Side-chain changes in a nanobody designed against a DUF3368 domain-containing protein

The target was a DUF3368 domain-containing protein from Cyanophyceae.

Target sequence: MIVVSDTSPITNLAAVNQLTLLHQLYGTIIIPQAVYEEMASLGYAVPGTIEIMTLSWIETRPVTQQNQVNQLLNKLDRGESEGIILALELGADILILDERKGRKVAQSLGLNITGILGLLLEAKQKELIMNIKPIVDQLILKAEFRISETLYRKVLTIAGE

Starting nanobody, numbered sequentially along the chain: EVQLQASGGGLVQAGGSLRLSCAASGRTSDIKAMAWFRQAPGKEREFVTAIGWSGNITSYTDSVKGRFTISRDNAKNTVYLEMNSLKPEDTAVYYCATANLSAPSYWSSGALYDYWGQGTQVTVSS

The two are predicted to dock like this:
């Protein structure tokens, strides 16, 4: 299984001490060089920075098709653009991406995408966590994760909580 | 904001075949999965099959495995259900549905699906 992630899923999960869920769900996670550089340039202020530098199951890969990255930059930031193009280059099974515009572009290119809420649901179904609500509430409080009341209630209903 | 039009139902003899289609319109860019559910008279709606809107992942309820095939045409925003070797117990109204949240382990749960079609009747006579 090949899984590529953008920045915010990593920083959000690290902020609530749930980064290991990515390993448990997917095994190895691949991040584009731009995501690594973005996090490394901010240092200790960004949750997950040490982990991307030290964990063997988080791999960094450069994007070779930079002209395709450049074509996306008028719509998306570099991390998202590199995440999408890297996912295409690797034939990724999953791209983890939460930002709305990036998700729409990725889907139009045929990529299979998921976000934090979807992966928490999968984690509960696989019994890696008992409840998603405490984690979602911590994401909202500690990671400044933004979610509409409608989507919050929907995710909890799906989870049976 | 997504409208779903299911079609292709009808009357068929046991052992026969039908092909259902479900065309999506409106804000289709958010679709992550599409599914078919069915409801027989006097029974609860049940999951039949689902397909991811990208990739090659499908799921089938056990009673239809090997007989039903789901497929998609993203250019037409349409999914198809090829139903072969039909049995009288397949008689039901078949509903298509779309989900905007990517959670493949929950494809069999009706709560995942945001938008539902009006349904198409399939009747299998013995």
């Amino acid at each position: 299984m090949i899984v590529v992630s953008d920045t915010s899923p990593i920083t959000n999960l690290a902020a609530v001490n749930q980064l290991t869920l990515l390993h448990q769900l997917y095994g190895t996670i691949i991040i584009p060089q731009a995501v690594y550089e973005e996090m490394a340039s901010l240092g200790y202020a960004v949750p997950g920075t040490i982990e991307i530098m030290t964990l063997s199951w988080i791999e960094t890969r450069p994007v070779t098709q930079q002209n395709q990255v450049n074509q996306l930059l008028n719509k998306l930031d570099r991390g998202e653009s590199e995440g999408i193009i890297l996912a295409l280059e690797l034939g990724a099974d999953i791209l983890i991406l939460d930002e709305r515009k990036g998700r729409k572009v990725a889907q139009s290119l045929g990529l299979n995408i998921t976000g934090i809420l979807g992966l928490l649901l999968e984690a509960k179904q696989k019994e890696l966590i008992m409840n998603i609500k405490p984690i979602v509430d911590q994401l909202i409080l500690k990671a400044e994760f933004r979610i509409s009341e409608t989507l919050y209630r929907k995710v909890l209903t799906i989870a049976g909580e | 904001e997504v409208q779903l039009q299911a079609s292709g139902g009808g009357l068929v003899q046991a052992g026969g075949s039908l092909r259902l289609s479900c065309a999506a319109s409106g804000r289709t860019s958010d679709i992550k999965a599409m599914a078919w559910f069915r409801q027989a008279p006097g029974k609860e709606r049940e999951f039949v099959t689902a397909i991811g809107w990208s990739g090659n992942i499908t799921s089938y309820t056990d009673s239809v495995k090997g007989r039903f095939t789901i497929s998609r045409d993203n250019a037409k925003n349409t999914v198809y259900l090829e139903m072969n070797s039909l049995k009288p117990e397949d008689t039901a109204v078949y509903y298509c549905a779309t989900a905007n949240l990517s959670a493949p382990s929950y494809w069999s749960s009706g709560a995942l699906y945001d938008y539902w079609g009006q349904g198409t009747q399939v009747t299998v006579s013995s």

All structures and binding effects described here came from computation rather than measurement.

The first trial changed Ile31 to Ala in the binder's CDR1, where the backbone had formed a hydrogen bond with target Gln107. The predicted effect on binding was strongly unfavorable. The variant could not be placed reliably on the target. Alanine can make the same backbone bond, so the larger side chain may have supported the loop's shape.

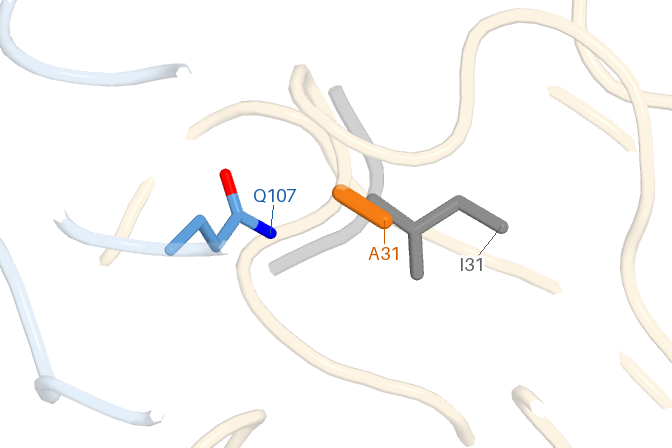
Ile31 to Ala near target Gln107, with the old side chain gray, the new one orange and the target blue. In every panel, a dashed line is a polar contact in that particular model; the discussion ignores those that don't recur across predictions.

The second trial changed Tyr106 to Pro in CDR3. The tyrosine had hydrogen-bonded to the backbone of target Leu121 and rested against Leu121, Gln125 and Ile158. The computed verdict was a large loss. No dependable binding arrangement emerged, perhaps because proline cannot donate a hydrogen bond and restricts the backbone.

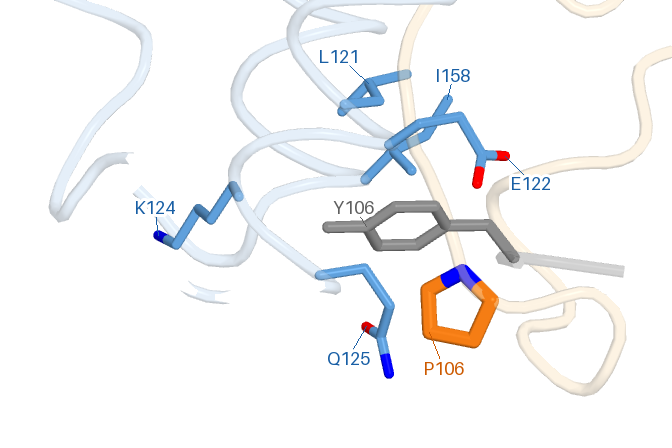
Tyr106 to Pro, overlaid on the earlier pose near target Leu121, Gln125 and Ile158.

The third trial changed Ser29 to Ile, at a CDR1 position that grazed target Lys104 and Gln107. Binding was expected to fall. The binder's placement became uncertain, a result those faint contacts did not explain.

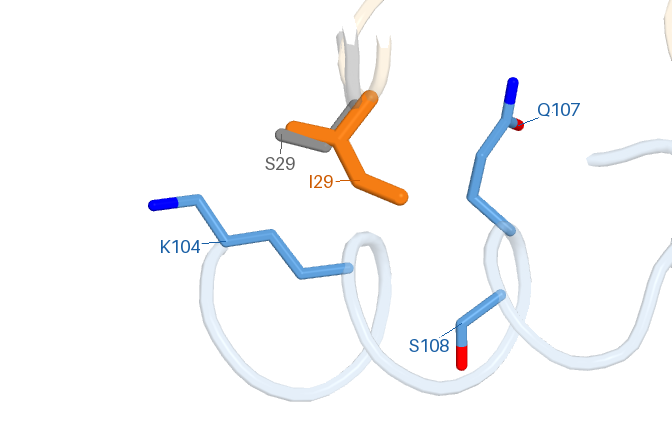
Ser29 to Ile near target Lys104, Gln107 and Ser108.

The fourth trial, again from the starting design, changed Ser102 to Leu in CDR3. The serine had hydrogen-bonded to the backbone of target Ile113 and touched Thr114. The predicted effect was favorable, and this variant became the incumbent, the best design so far and the basis for further changes. Leu102 lay against target Asn112, Ile113 and Thr114, and its backbone bonded to Thr114. In CDR2, Trp53 gained hydrogen bonds with target Gln107 and Asn112 and contact with Gly110, while binder Ser54 lost its bond to the Asn112 backbone. Leucine probably filled the space along this target loop better, helping to seat CDR2 as well.

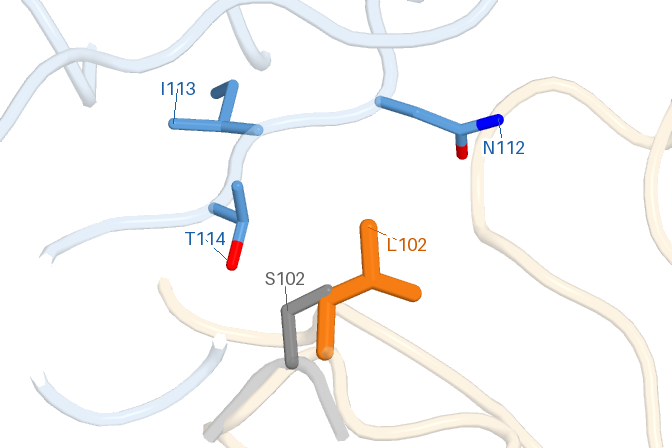
Ser102 to Leu near target Asn112, Ile113 and Thr114.

The fifth trial changed Tyr106 to Asn, removing the ring that met target Leu121, Gln125 and Ile158 and the hydroxyl that bonded to the Leu121 backbone. The computed verdict was a large gain, and Asn106 joined Leu102 in the incumbent. Asparagine kept both the bond and the packing with Leu121 and added a hydrogen bond to target Glu122. Binder Ile57, Ala103 and Ala111 also picked up contacts with target Ile94, Glu122 and Ile158, respectively. A short polar side chain apparently let the binder settle closer to this helix.

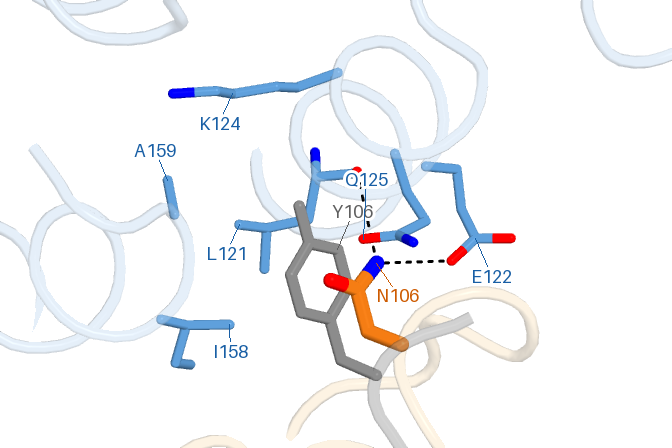
Tyr106 to Asn near target Leu121, Glu122, Gln125 and Ile158.

The sixth trial changed Ser105 to Val in CDR3. The serine had touched target Gln125 and bonded to Glu122 through both backbone and hydroxyl. Binding was expected to fall sharply. Valine kept the backbone bond and touched target Glu122, Gln125 and Lys126, but binder Asn106 lost its bonds to Leu121 and Glu122. Branching close to the backbone may have displaced that neighbor.

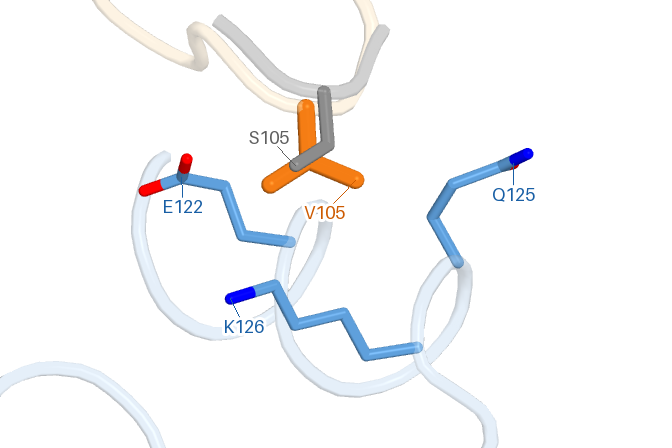
Ser105 to Val near target Glu122, Gln125 and Lys126.

The seventh trial changed Leu102 to Val, where the binder lay along target Asn112, Ile113 and Thr114. The modelled effect was strongly unfavorable. No convincing complex formed, suggesting that the site needed leucine's reach and shape as well as its hydrophobicity.

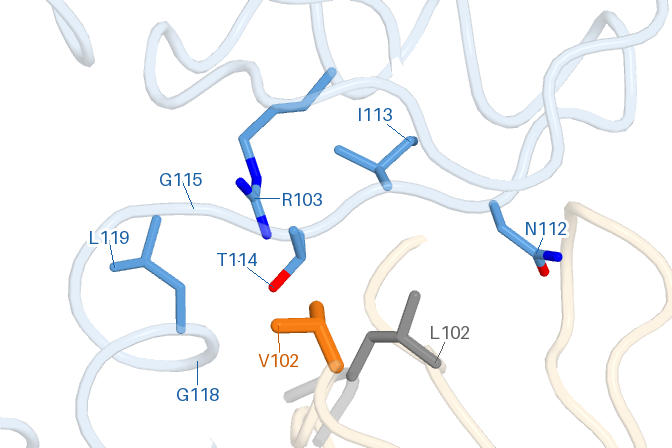
Leu102 to Val, overlaid on the earlier pose near target Asn112, Ile113 and Thr114.

The eighth trial changed Pro104 to Ser, at a CDR3 position resting against target Glu122. The computed verdict was a heavy loss. The variant had no well-defined position on the target, possibly because proline's ring had held the loop in shape.

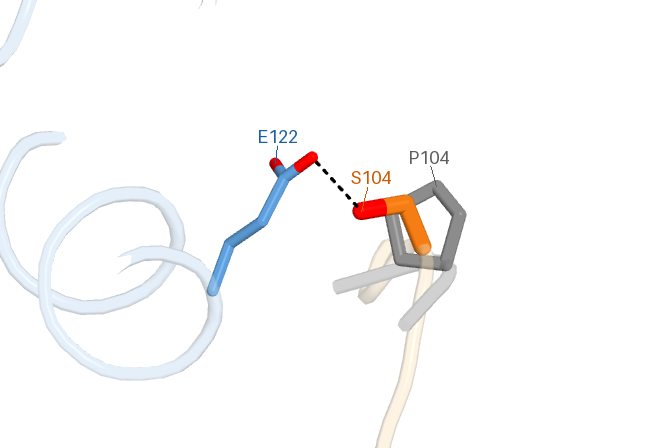
Pro104 to Ser near target Glu122.

The ninth trial changed Asn106 to Phe, replacing the binder amide that bonded to target Glu122 and the Leu121 backbone. Binding was expected to drop steeply. Phenylalanine touched target Leu121, Gln125 and Ile158, as tyrosine had, but made neither bond, and binder Ala103 and Ala111 lost their contacts with Glu122 and Ile158. The ring seemed to restore tyrosine's bulk without any polar anchor.

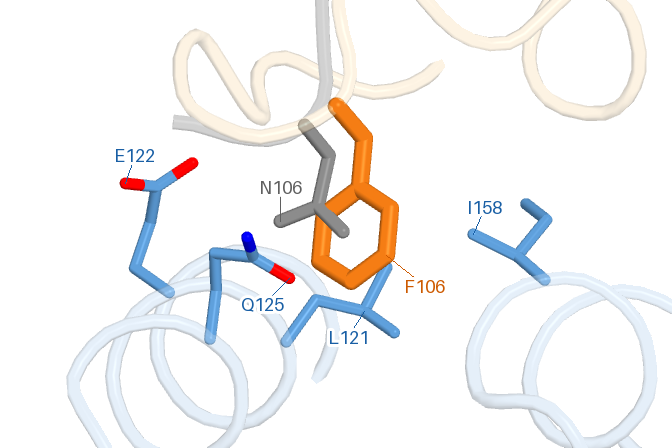
Asn106 to Phe near target Leu121, Glu122, Gln125 and Ile158.

The tenth trial changed Pro104 to Gln, returning to the binder proline that lay against target Glu122. The predicted effect was highly unfavorable. As with serine, no reliable placement was found. The similar results for short and long polar side chains pointed to a need for proline's rigidity.

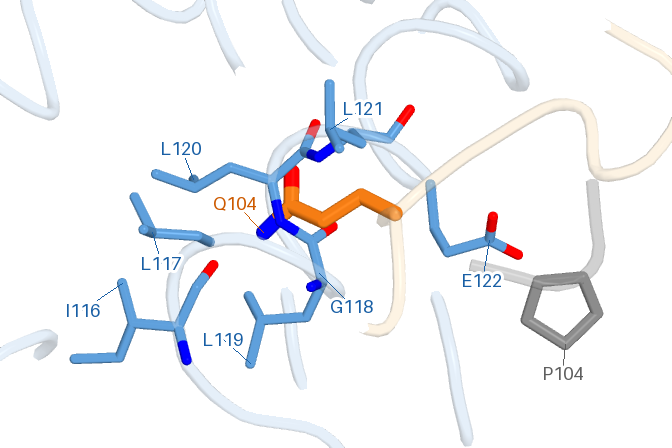
Pro104 to Gln, overlaid on the earlier pose near target Ile116 through Glu122.

The eleventh trial changed Ala111 to Leu in CDR3, where alanine touched target Ile158. The computed verdict was a loss. Leucine kept that contact, but binder Asn106 no longer packed against target Leu121. The added bulk may have nudged the loop away.

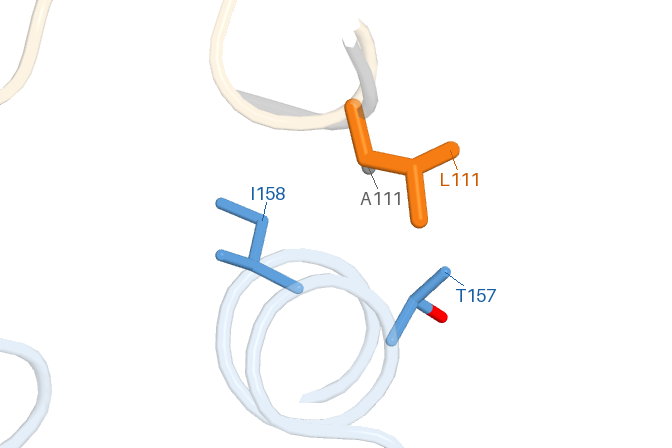
Ala111 to Leu near target Thr157 and Ile158.

The twelfth trial changed Leu101 to Phe in CDR3. In the incumbent, this leucine only brushed target Leu121, Lys154, Val155 and Ile158. Binding was expected to fall markedly. The complex could no longer be modelled with confidence, perhaps because the rigid ring did not fit the available space.

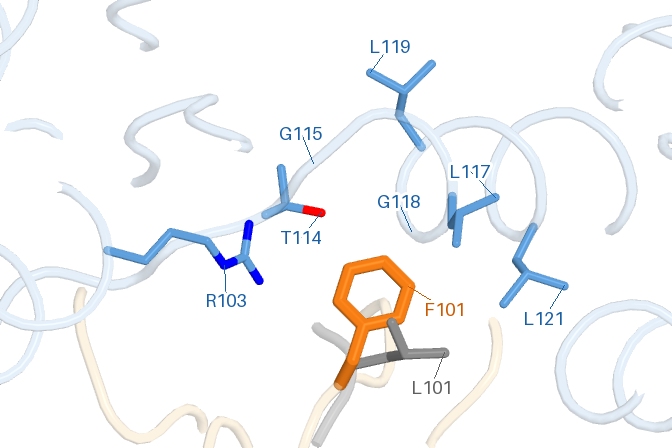
Leu101 to Phe, overlaid on the earlier pose near target Thr114, Leu117, Gly118 and Leu121.

The thirteenth trial changed Gly52 to Ser in CDR2, where glycine scarcely reached target Asn112. The predicted effect was favorable, and Ser52 was carried into the incumbent. Serine formed a hydrogen bond with Asn112, probably because its small hydroxyl could reach the amide without crowding nearby residues.

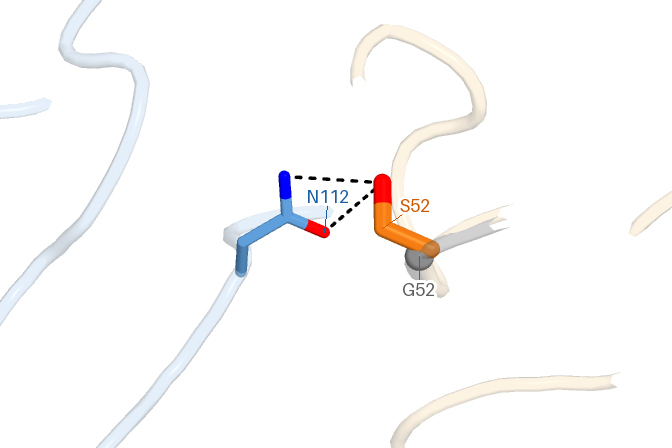
Gly52 to Ser near target Asn112.

The fourteenth trial changed Asn100 to Asp, at a CDR3 position in marginal contact with target Lys154. The computed verdict was neutral, and the incumbent stayed. Aspartate made no persistent target contact, so the nearby opposite charge was apparently not enough to form a salt bridge.

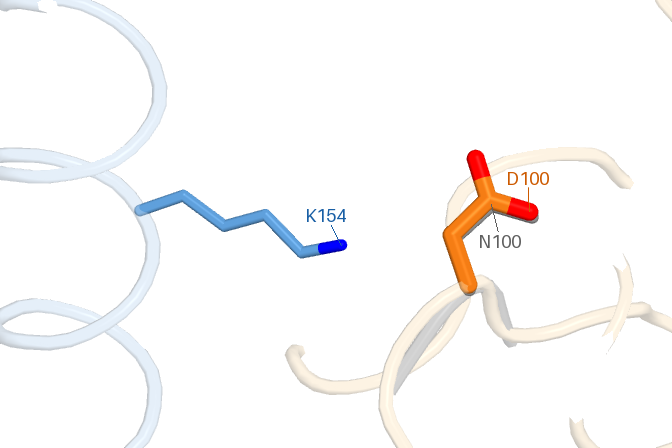
Asn100 to Asp near target Lys154.

The fifteenth trial changed Asn56 to His in CDR2, where asparagine hydrogen-bonded to target Asp93 and Asn112. Binding was expected to hold roughly level, and the change was not kept. Histidine had no stable target contact, suggesting that the original bonds contributed little, as is common when water can replace them.

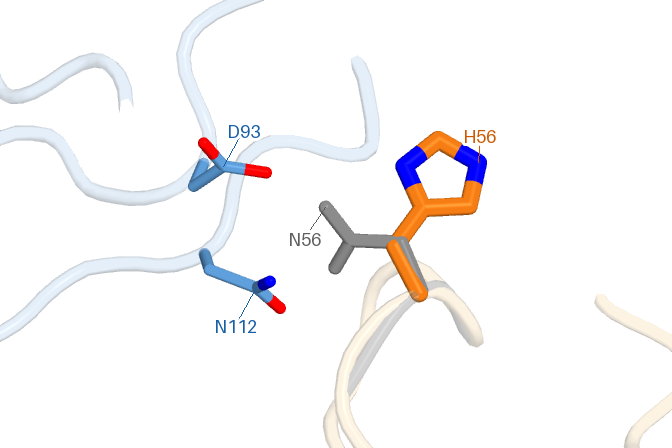
Asn56 to His near target Asp93 and Asn112.

The sixteenth trial changed Thr28 to Ile in CDR1, where threonine skimmed target Gln107. The predicted effect was neutral, leaving the incumbent in place. Isoleucine made the same glancing contact, so this position probably lay too far out to matter much.

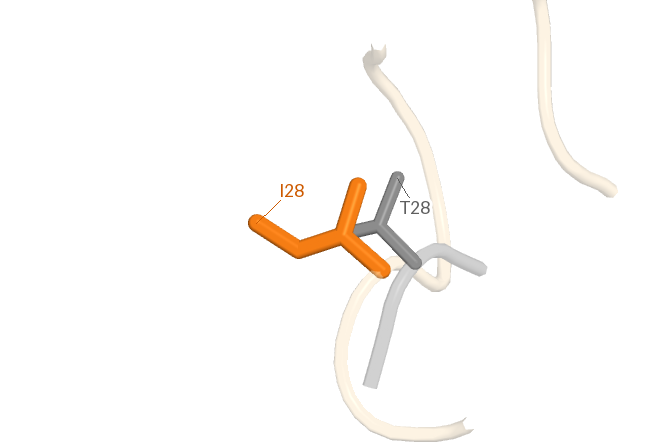
Thr28 to Ile, with no target residue close enough to be drawn.

The seventeenth trial changed Ser105 to Tyr, replacing the binder serine that bonded to target Glu122 and touched Gln125. The computed verdict was neutral, and serine was retained. Like valine, tyrosine kept the backbone bond and lay against target Glu122, Gln125 and Lys126. Here, however, binder Asn106 kept its bonds and added one from its backbone to Glu122, although binder Pro104 lost contact with that residue. The serine hydroxyl thus seemed replaceable as long as Asn106 stayed engaged.

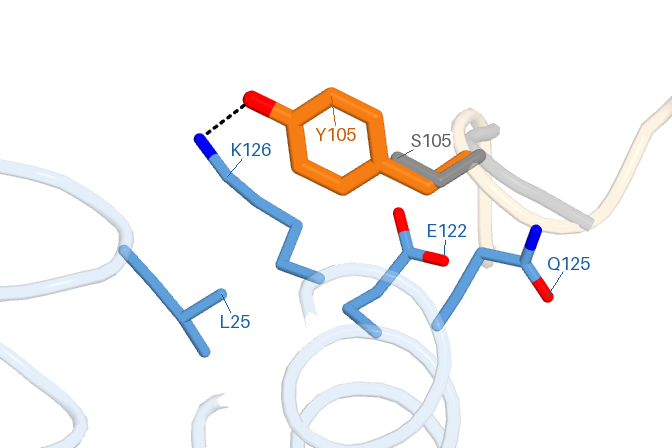
Ser105 to Tyr near target Leu25, Glu122, Gln125 and Lys126.

The best design overall combined Gly52 to Ser, Ser102 to Leu and Tyr106 to Asn. It was predicted to bind far better than the starting nanobody, with a confidently modelled interface.

Final sequence: EVQLQASGGGLVQAGGSLRLSCAASGRTSDIKAMAWFRQAPGKEREFVTAISWSGNITSYTDSVKGRFTISRDNAKNTVYLEMNSLKPEDTAVYYCATANLLAPSNWSSGALYDYWGQGTQVTVSS

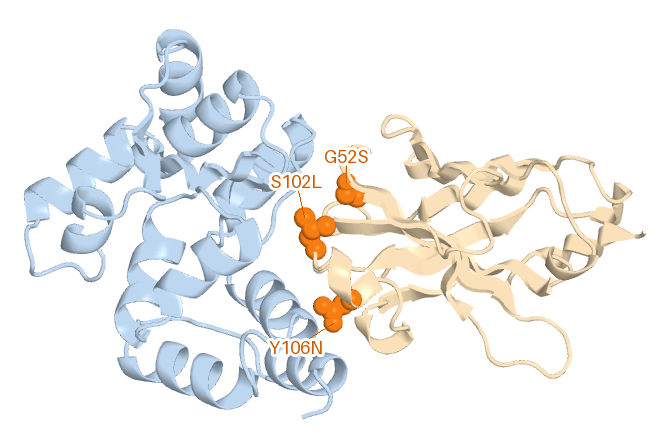
The final complex, with the target pale blue, the binder pale orange and the side chains that differ from the start as orange spheres.

Against this target, the predictions favored a binder that gripped both the target loop from Gly110 to Thr114 and the helix bearing Leu121, Glu122 and Gln125. Along the loop, they favored leucine's hydrophobic reach at binder position 102 and a small hydrogen-bonding side chain at 52, beside the packed ring of Trp53. At the helix, they favored a compact amide at binder position 106, proline at 104, and serine or tyrosine at 105. Binder Ala111 against target Ile158, a salt bridge from binder Asp114 to target Lys154, and CDR1 backbone bonds to target Gln107 rounded out the modelled interface.

The predictions disfavored valine at binder positions 102 and 105, aromatic rings or proline at 106, added bulk at 29, 101 and 111, and trimming Ile31. The changes tried at 28, 56 and 100 made little difference, which suggested more freedom at those positions.